The site on this target, a bacterial DUF2203 family protein, poses a problem of mixed chemistry. Nonpolar and aromatic side chains lie among charged groups, histidines and exposed backbone, and a binder must cover the greasy parts without stranding polar atoms away from water. Every structure and effect described here is predicted, and none rests on a binding measurement.

Target sequence: MYRFNKHFTLQQARDLLPLIKKNFLEIQRIHRKLEAVGFDVLKGKYKPGFHPDTLEPYPRLYHRFIHLMRQLLDKGIQIKSLQQGVFDFPAIRDNGDEVFLCWQSDEPDILFWHELEDGFQGRRSVDVF

Starting minibinder: SFEFLFNELEEAANSGNTDEAMQLFQIFMSEIEKARESGDGDEEEEEELLFQAIQILLKFLFR

In silico complex, binder last:
């Protein structure tokens, strides 16, 4: 019995990289803009002393930030770190084991996988996937 | 209920268990999709709940 309902082949996950790269870069850009105006994305509110004169609960950029995350999550992509840009994809190995394909934003392609329980540090080459 | 799933998601997020939080979020999304397919859901309320659930995930995705 599998933990996830959606599984990616290596090629399906690789085909999503352009979307992930685009959304991640925009998420980073929006994060910097929100920090500049004193909006704390972790708390979903302005820091003390930074409240604007508006009745709007959130800046428009915060809604777009959430939307960009949602686009990835809707496809079954696991966001493991926005700070380091780590994204996991549920997948089935040739031997039938459920694992994560794993991509970090500095990497040119999806080249690694790891056991569900091992995390980023336990990554192995897709050559033995 | 959605309230129960929110509480579990927040507990996982606060404990730093990223894998559990992501799995609970996927369960949450699955429950909303079931409600929409059956016609029992309120799309506006469900979009607000999804927005709030993603806010909970953010607590440790930027660490």
């Amino acid at each position: 019995m599998y933990r996830f309902n959606k599984h990616f082949t290596l090629q399906q996950a690789r085909d999503l990289l352009p979307l992930i790269k685009k959304n991640f870069l925009e998420i980073q850009r929006i994060h910097r803009k929100l920090e500049a105006v004193g909006f704390d994305v972790l708390k979903g509110k302005y820091k003390p002393g930074f409240h604007p004169d508006t009745l709007e609960p959130y800046p428009r950029l915060y809604h777009r930030f959430i939307h960009l995350m949602r686009q990835l999550l809707d496809k079954g992509i696991q966001i493991k770190s926005l700070q380091q840009g780590v994204f996991d994809f549920p997948a089935i190995r040739d031997n039938g084991d459920e694992v994560f394909l794993c991509w970090q934003s500095d990497e040119p392609d999806i080249l690694f996988w790891h056991e569900l329980e091992d995390g980023f540090q336990g990554r192995r080459s897709v050559d033995v996937f | 209920s959605f309230e129960f799933l929110f509480n579990e998601l927040e507990e996982a997020a606060n404990s730093g268990n990223t894998d559990e939080a992501m799995q609970l979020f996927q369960i949450f999304m699955s429950e909303i999709e079931k409600a929409r397919e059956s016609g029992d859901g309120d799309e506006e309320e469900e979009e607000e709940l999804l927005f709030q659930a993603i806010q909970i995930l953010l607590k440790f995705l930027f660490r």

The binder meets the target through its second and third helices. Each candidate carries one binder substitution and is compared with the reference, the best design so far, which is initially the starting sequence.

## Candidate 1: K59N

Problem: Binder Lys59, in the third helix, only grazes target Leu42. Would K59N be preferred over the reference for engaging the target?

Solution: No, the reference is predicted to bind far better. The candidate has no reliable pose, which so faint a contact does not explain. Asparagine's poor helix-forming tendency may contribute.

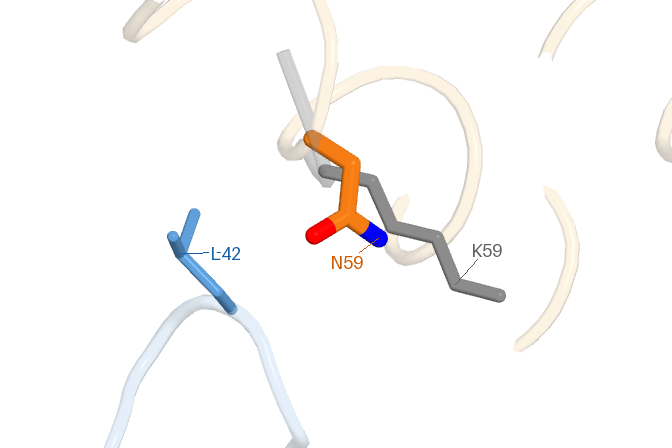
K59N near target Leu42, with the old side chain in gray, the new one in orange and target residues in blue. Dashes in these pictures mark polar contacts in a single prediction; the description keeps to bonds found in a majority of the models.

## Candidate 2: L61Q

Problem: Binder Leu61, late in the third helix, rests against target Ile79, Lys80 and Leu82, and its backbone hydrogen-bonds to those of Leu82 and Gln83. What is the expected affinity change for L61Q?

Solution: A large predicted decrease, with no dependable placement on the target. A polar amide is probably costly to bury beside Ile79 and Leu82.

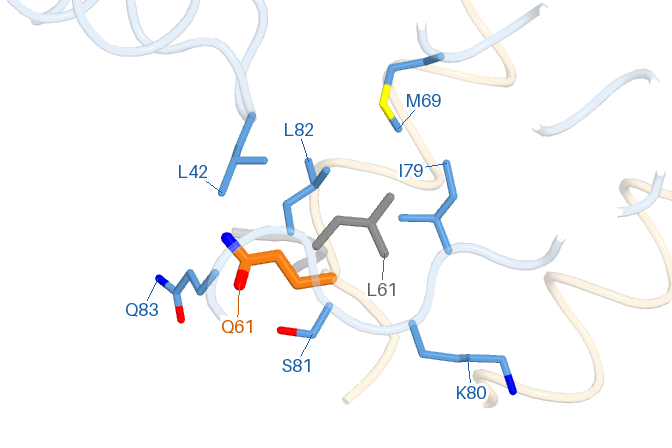
L61Q with target Ile79, Lys80, Leu82 and Gln83.

## Candidate 3: F51I

Problem: Binder Phe51, in the third helix, lies against target Tyr58, Tyr62, His63 and Ile66. Does F51I help or hurt predicted binding?

Solution: It helps in the model, and F51I becomes the reference. Isoleucine keeps contact with Tyr58 and Ile66. Elsewhere, binder Asp19 gains a salt bridge to target Arg3, Gln23 meets target Phe4, and Gln26 hydrogen-bonds to the backbone of target Leu73. Binder Thr18, Met29 and Glu47 lose their links to target Lys80, Asp74 and Arg70, respectively. A more compact hydrophobe may let the whole binder settle differently.

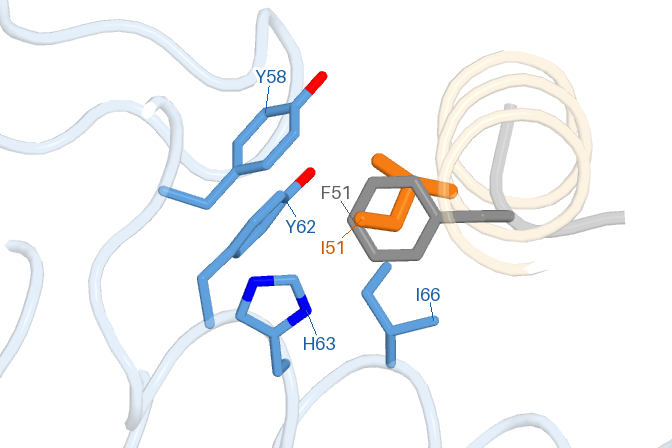
F51I with target Tyr58, Tyr62, His63 and Ile66.

## Candidate 4: Q26R

Problem: Binder Gln26, in the second helix, hydrogen-bonds to the backbone of target Leu73. Rate Q26R as positive, negative or null for predicted affinity.

Solution: Positive, most likely, and Q26R joins F51I in the reference. Arginine hydrogen-bonds to target Asn5 and lies along Leu73 and Gly76. Binder Leu50 also picks up target His67, while Gln23, Ile54 and Leu58 shed some packing. Arginine's length plausibly lets it cover surface and still reach a polar partner.

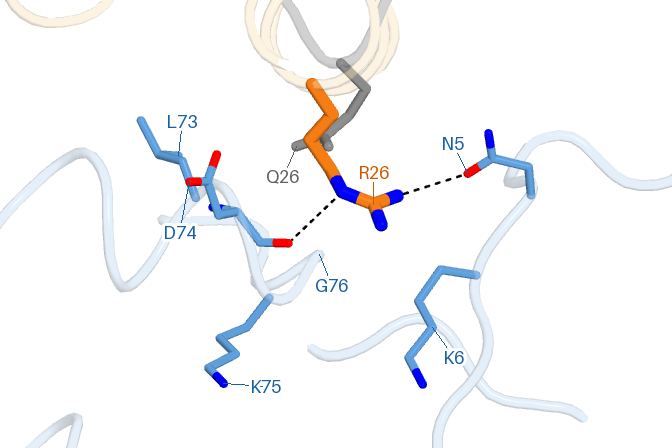
Q26R with target Asn5, Leu73 and Gly76.

## Candidate 5: Q23D

Problem: Binder Gln23, in the second helix, hydrogen-bonds to the target backbone at Arg3 and Asn5 and touches Phe4. Would Q23D be favored over the reference?

Solution: No, the reference is expected to bind better. Aspartate keeps only the Phe4 contact, and binder Arg26 loses its bond to target Asn5. The shorter side chain, which cannot donate hydrogen bonds, seems unable to sustain this network.

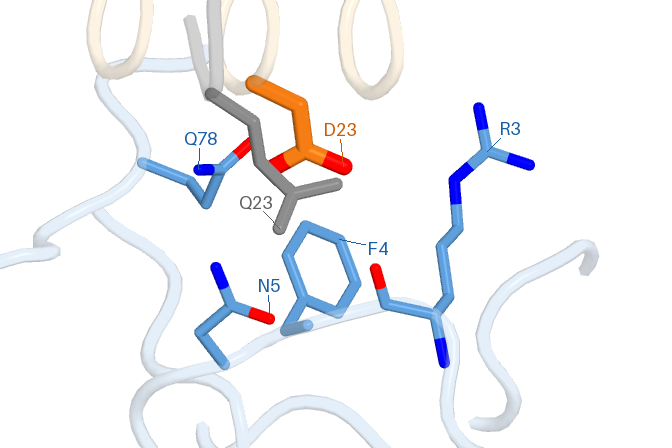
Q23D with target Arg3, Phe4 and Asn5.

## Candidate 6: L61V

Problem: Binder Leu61 now contacts target Ile79 and Leu82, with a backbone hydrogen bond to Leu82. What affinity change is expected for L61V?

Solution: None to speak of is predicted, so leucine stays. Valine preserves these interactions, while binder Leu58 gains contact with target Met69 and the backbone of binder Arg63 bonds to target Ser81. Set beside L61Q, this suggests that nonpolar character matters more here than exact size.

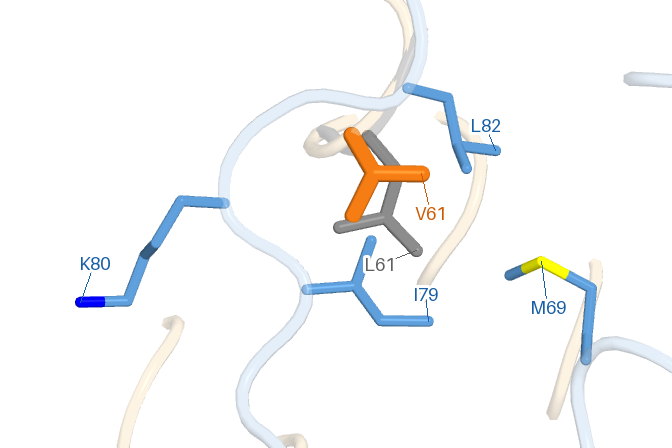
L61V with target Ile79 and Leu82.

## Candidate 7: I51D

Problem: In the current reference, binder Ile51 sits against target Tyr58, Tyr62 and Ile66. Is I51D predicted to help or hurt?

Solution: It hurts badly in the prediction, leaving no credible pose. A carboxylate would probably give up its water against this largely nonpolar patch for little return.

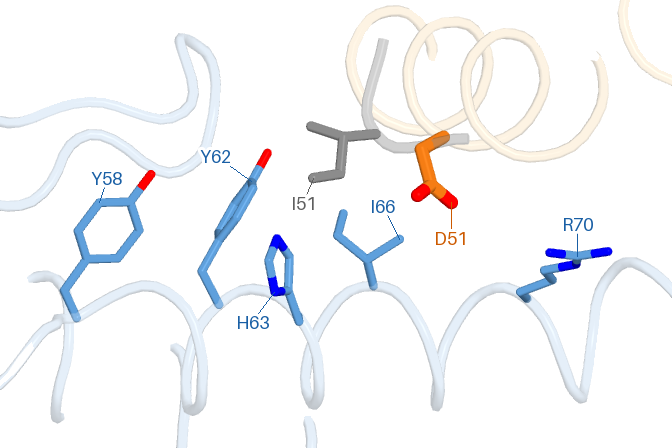
I51D with target Tyr58, Tyr62 and Ile66.

## Candidate 8: I51E

Problem: Glutamate reaches one carbon farther than aspartate. Rate I51E, which replaces the binder isoleucine facing target Tyr58, Tyr62 and Ile66, as positive, negative or null for predicted affinity.

Solution: Strongly negative, most likely. The binder again has no settled position. Extra length offers no rescue, which points to buried charge as the difficulty.

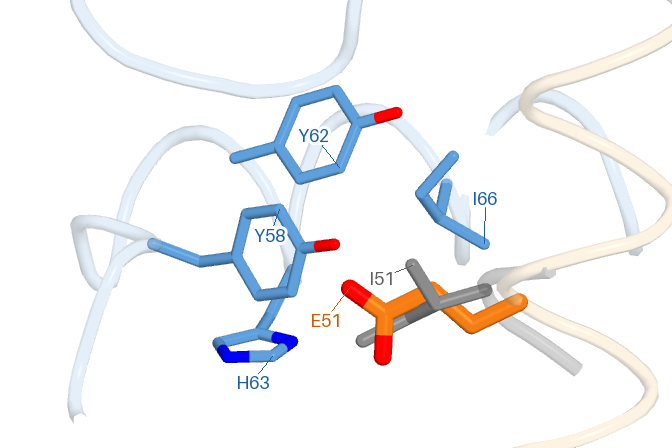
I51E with target Tyr58, Tyr62 and Ile66.

## Candidate 9: L58A

Problem: Binder Leu58, in the third helix, leans on target Phe65. Would L58A engage the target better than the reference?

Solution: No, the reference is computed to bind much better. Alanine still touches Phe65, though binder Leu50 loses target His67. A lone methyl group probably leaves this hydrophobic space underfilled.

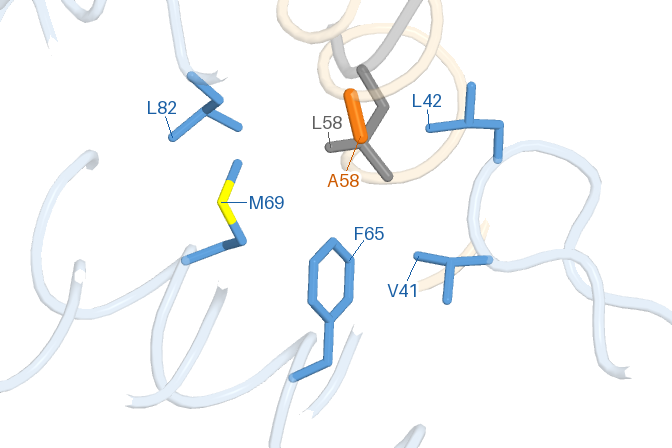
L58A with target Leu42, Phe65 and Met69.

## Candidate 10: E47D

Problem: Binder Glu47, in the third helix, lies against target His63 and His67 and hydrogen-bonds to both. What is the expected affinity change for E47D?

Solution: A predicted decrease. Aspartate makes no lasting contact, and binder Leu50 also parts from His67, although binder Ile54 and Leu58 regain target Arg70 and Met69. With the charge unchanged, shorter reach is the likely cause.

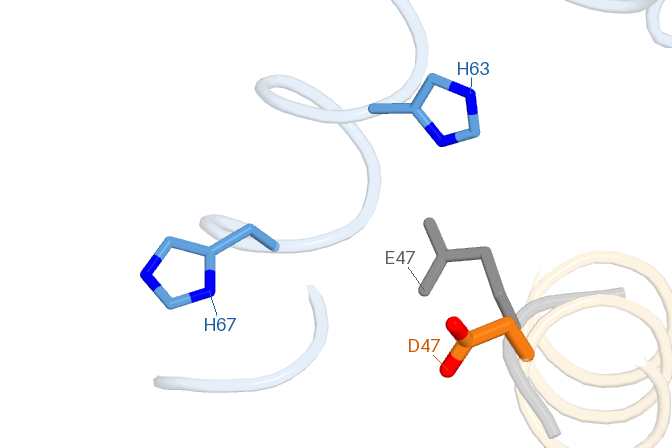
E47D with target His63 and His67.

## Candidate 11: D19R

Problem: Binder Asp19, in the second helix, forms salt bridges with target Arg3 and Lys80 and touches Phe4 and Phe100. Does D19R help or hurt predicted binding?

Solution: It hurts greatly in the model. Arginine touches only target Met1. Binder Met22 loses target Leu73, and binder Gln23 loses both Phe4 and its bond to the Arg3 backbone. Reversing the charge presumably turns attraction into repulsion and unsettles the neighbors.

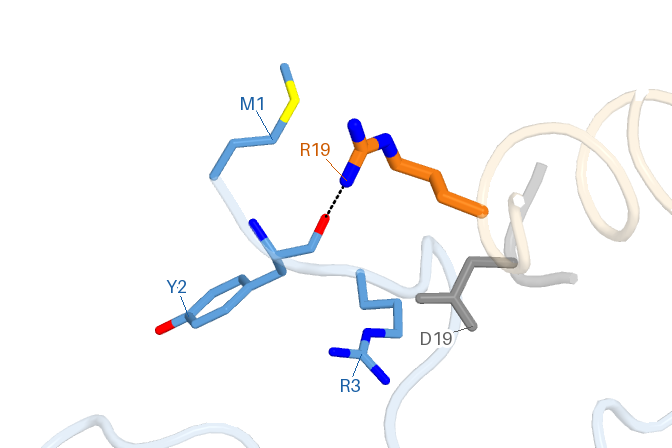
D19R with target Met1, Tyr2 and Arg3, the old binder being overlaid on the new pose.

## Candidate 12: R63S

Problem: Arg63, the binder's last residue, lies beyond the third helix and brushes target Ser81 and Gln83. Rate R63S as positive, negative or null for predicted affinity.

Solution: Null, most likely, and the reference stands. Serine just skims Gln83. This terminal side chain appears to contribute little.

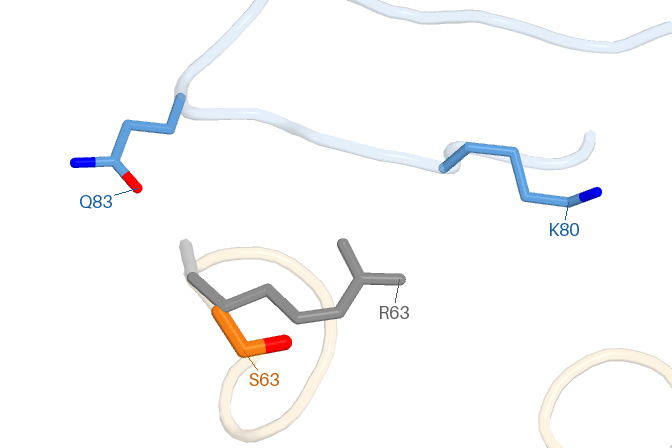
R63S with target Lys80 and Gln83.

## Candidate 13: L57N

Problem: Binder Leu57, in the third helix, makes only glancing contact with target Leu73. Would L57N be preferred over the reference?

Solution: No, predicted binding is far better for the reference, and the candidate cannot be placed with confidence. The lost contact seems too small to account for this. Leucine may support the binder's own helical packing in a way asparagine cannot.

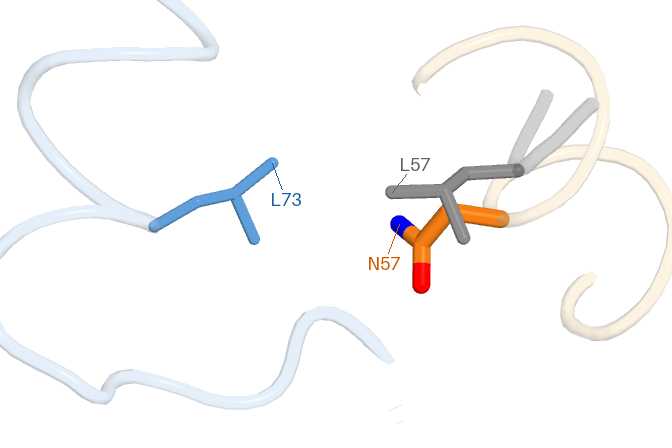
L57N near target Leu73.

## Candidate 14: R26H

Problem: Binder Arg26 hydrogen-bonds to target Asn5 and covers Leu73 and Gly76. What affinity change is expected for R26H?

Solution: A large computed decrease. Histidine retains only Leu73. Binder Asp19 loses target Phe4 and Glu47 loses target His63, though Leu61 gains target Lys80. The short, rigid ring probably cannot reach the hydrogen-bond partners available to flexible glutamine or arginine.

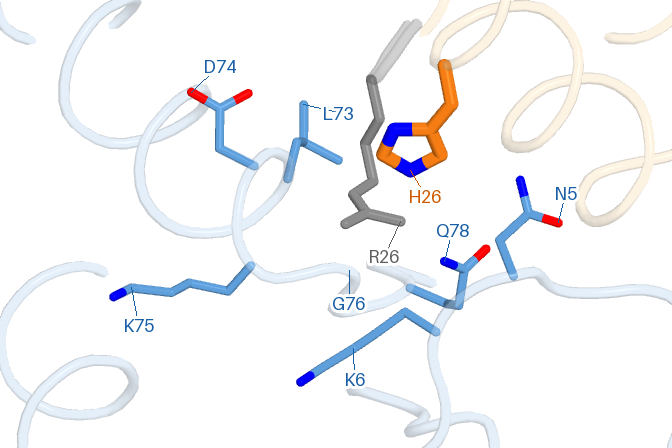
R26H with target Asn5, Leu73 and Gly76.

## Candidate 15: I51W

Problem: I51W puts a large aromatic ring where binder Ile51 meets target Tyr58, Tyr62 and Ile66. Is it predicted to help or hurt?

Solution: It hurts severely in the model, and no trustworthy pose emerges. Tryptophan is probably too bulky, consistent with isoleucine outperforming phenylalanine here.

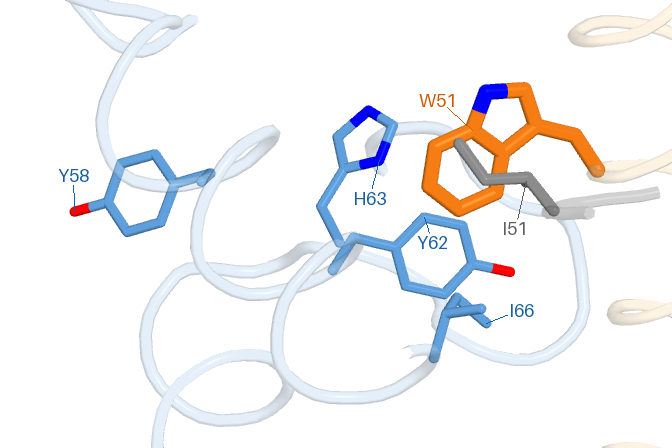
I51W with target Tyr58, Tyr62, His63 and Ile66.

## Candidate 16: F62T

Problem: Binder Phe62, at the end of the third helix, nestles among target His31, Val41, Leu42 and Leu82. Rate F62T as positive, negative or null for predicted affinity.

Solution: Negative, most likely. Threonine makes only faint contact with Leu42, Leu82 and Gln83. It seems too small and polar to fill the space the ring occupies.

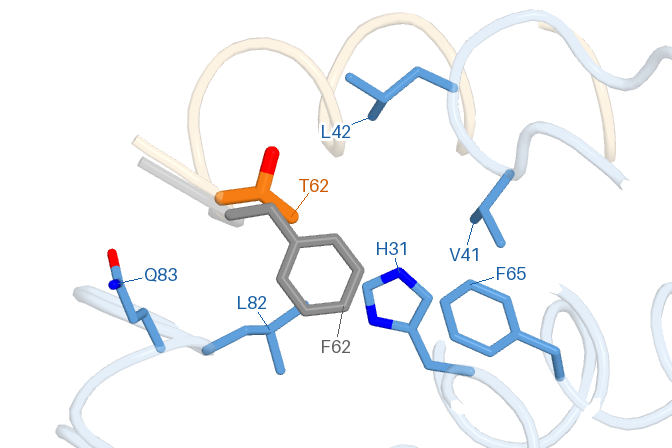
F62T with target His31, Val41, Leu42 and Leu82.

## Candidate 17: L58M

Problem: L58M lengthens the binder side chain that rests on target Phe65. Would this candidate be favored over the reference?

Solution: No, the reference is predicted to bind better. Methionine reaches target Leu42 and Met69 as well as Phe65, so the contacts alone do not explain the drop. Ordering a flexible chain may carry a cost, or leucine's branched shape may fit better.

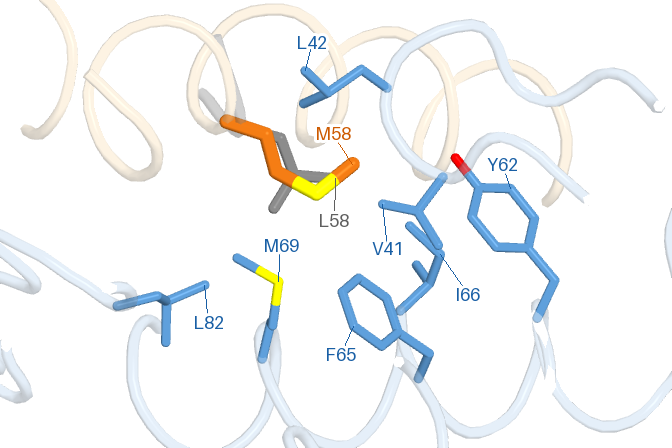
L58M with target Leu42, Phe65 and Met69.

## Candidate 18: F60Y

Problem: Binder Phe60, in the third helix, has no persistent contact with the target. What is the expected affinity change for F60Y?

Solution: Essentially none is predicted, so phenylalanine stays. Tyrosine likewise makes no lasting contact, and its added hydroxyl presumably has no target partner within reach.

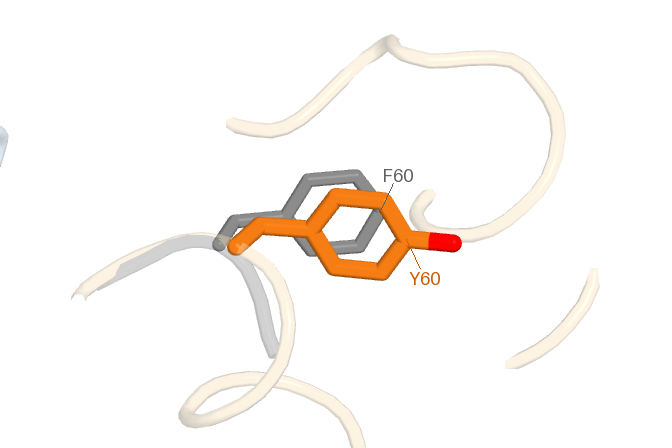
F60Y, with no target residue close enough to be drawn.

## Candidate 19: Q55Y

Problem: Binder Gln55, in the third helix, hydrogen-bonds to target Tyr62. Does Q55Y help or hurt predicted binding?

Solution: It hurts greatly in the prediction, and the binder finds no convincing pose. A stiff, bulky ring may crowd the interface and forfeit the amide's hydrogen bond.

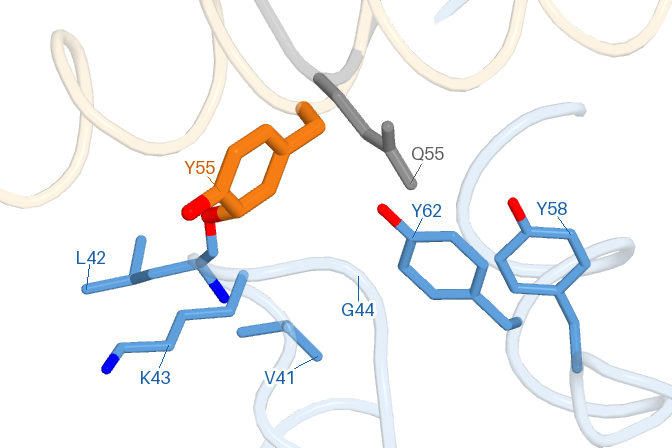
Q55Y with target Leu42, Tyr58 and Tyr62.

## What the target wants

The best design overall is candidate 4, carrying F51I and Q26R. It is predicted to bind far better than the starting design, with a confidently modelled interface.

Final sequence: SFEFLFNELEEAANSGNTDEAMQLFRIFMSEIEKARESGDGDEEEEEELLIQAIQILLKFLFR

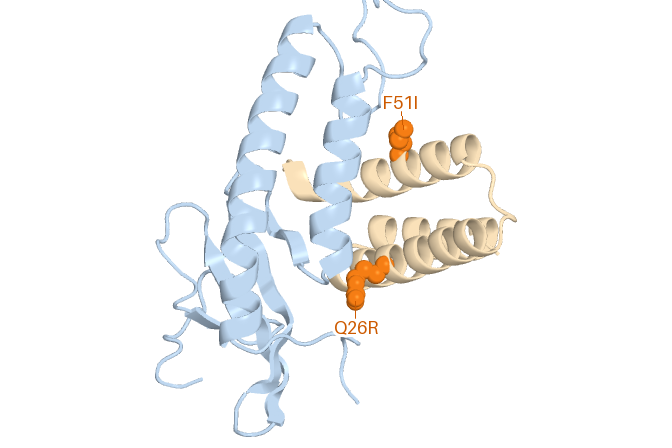
The final complex, with the target in pale blue, the binder in pale orange and the substituted Arg26 and Ile51 as orange spheres.

The predictions favor closely fitted nonpolar side chains along the binder's third helix. That means compact isoleucine at 51 against target Tyr58, Tyr62 and Ile66, leucine at 58 against Phe65, leucine or valine at 61 beside Ile79 and Leu82, and phenylalanine at 62 among His31, Val41, Leu42 and Leu82. Binder Met22, Phe25, Leu50 and Ile54 add packing, but no candidate tests them.

Around this core, the predictions favor polar groups with suitable charge and reach. Binder Asp19 pairs with target Arg3 and Lys80, Gln23 and Arg26 bond to the target's N-terminal stretch, Glu47 spans His63 and His67, and Gln55 bonds to Tyr62.

They disfavor acids or tryptophan at binder position 51, alanine or methionine at 58, glutamine at 61, threonine at 62, a positive charge at 19, tyrosine at 55, and shorter side chains at 23, 26 and 47. Positions 60 and 63 tolerate the substitutions tried, but sparse contact does not guarantee such freedom: asparagine at either 57 or 59 sharply weakens predicted binding.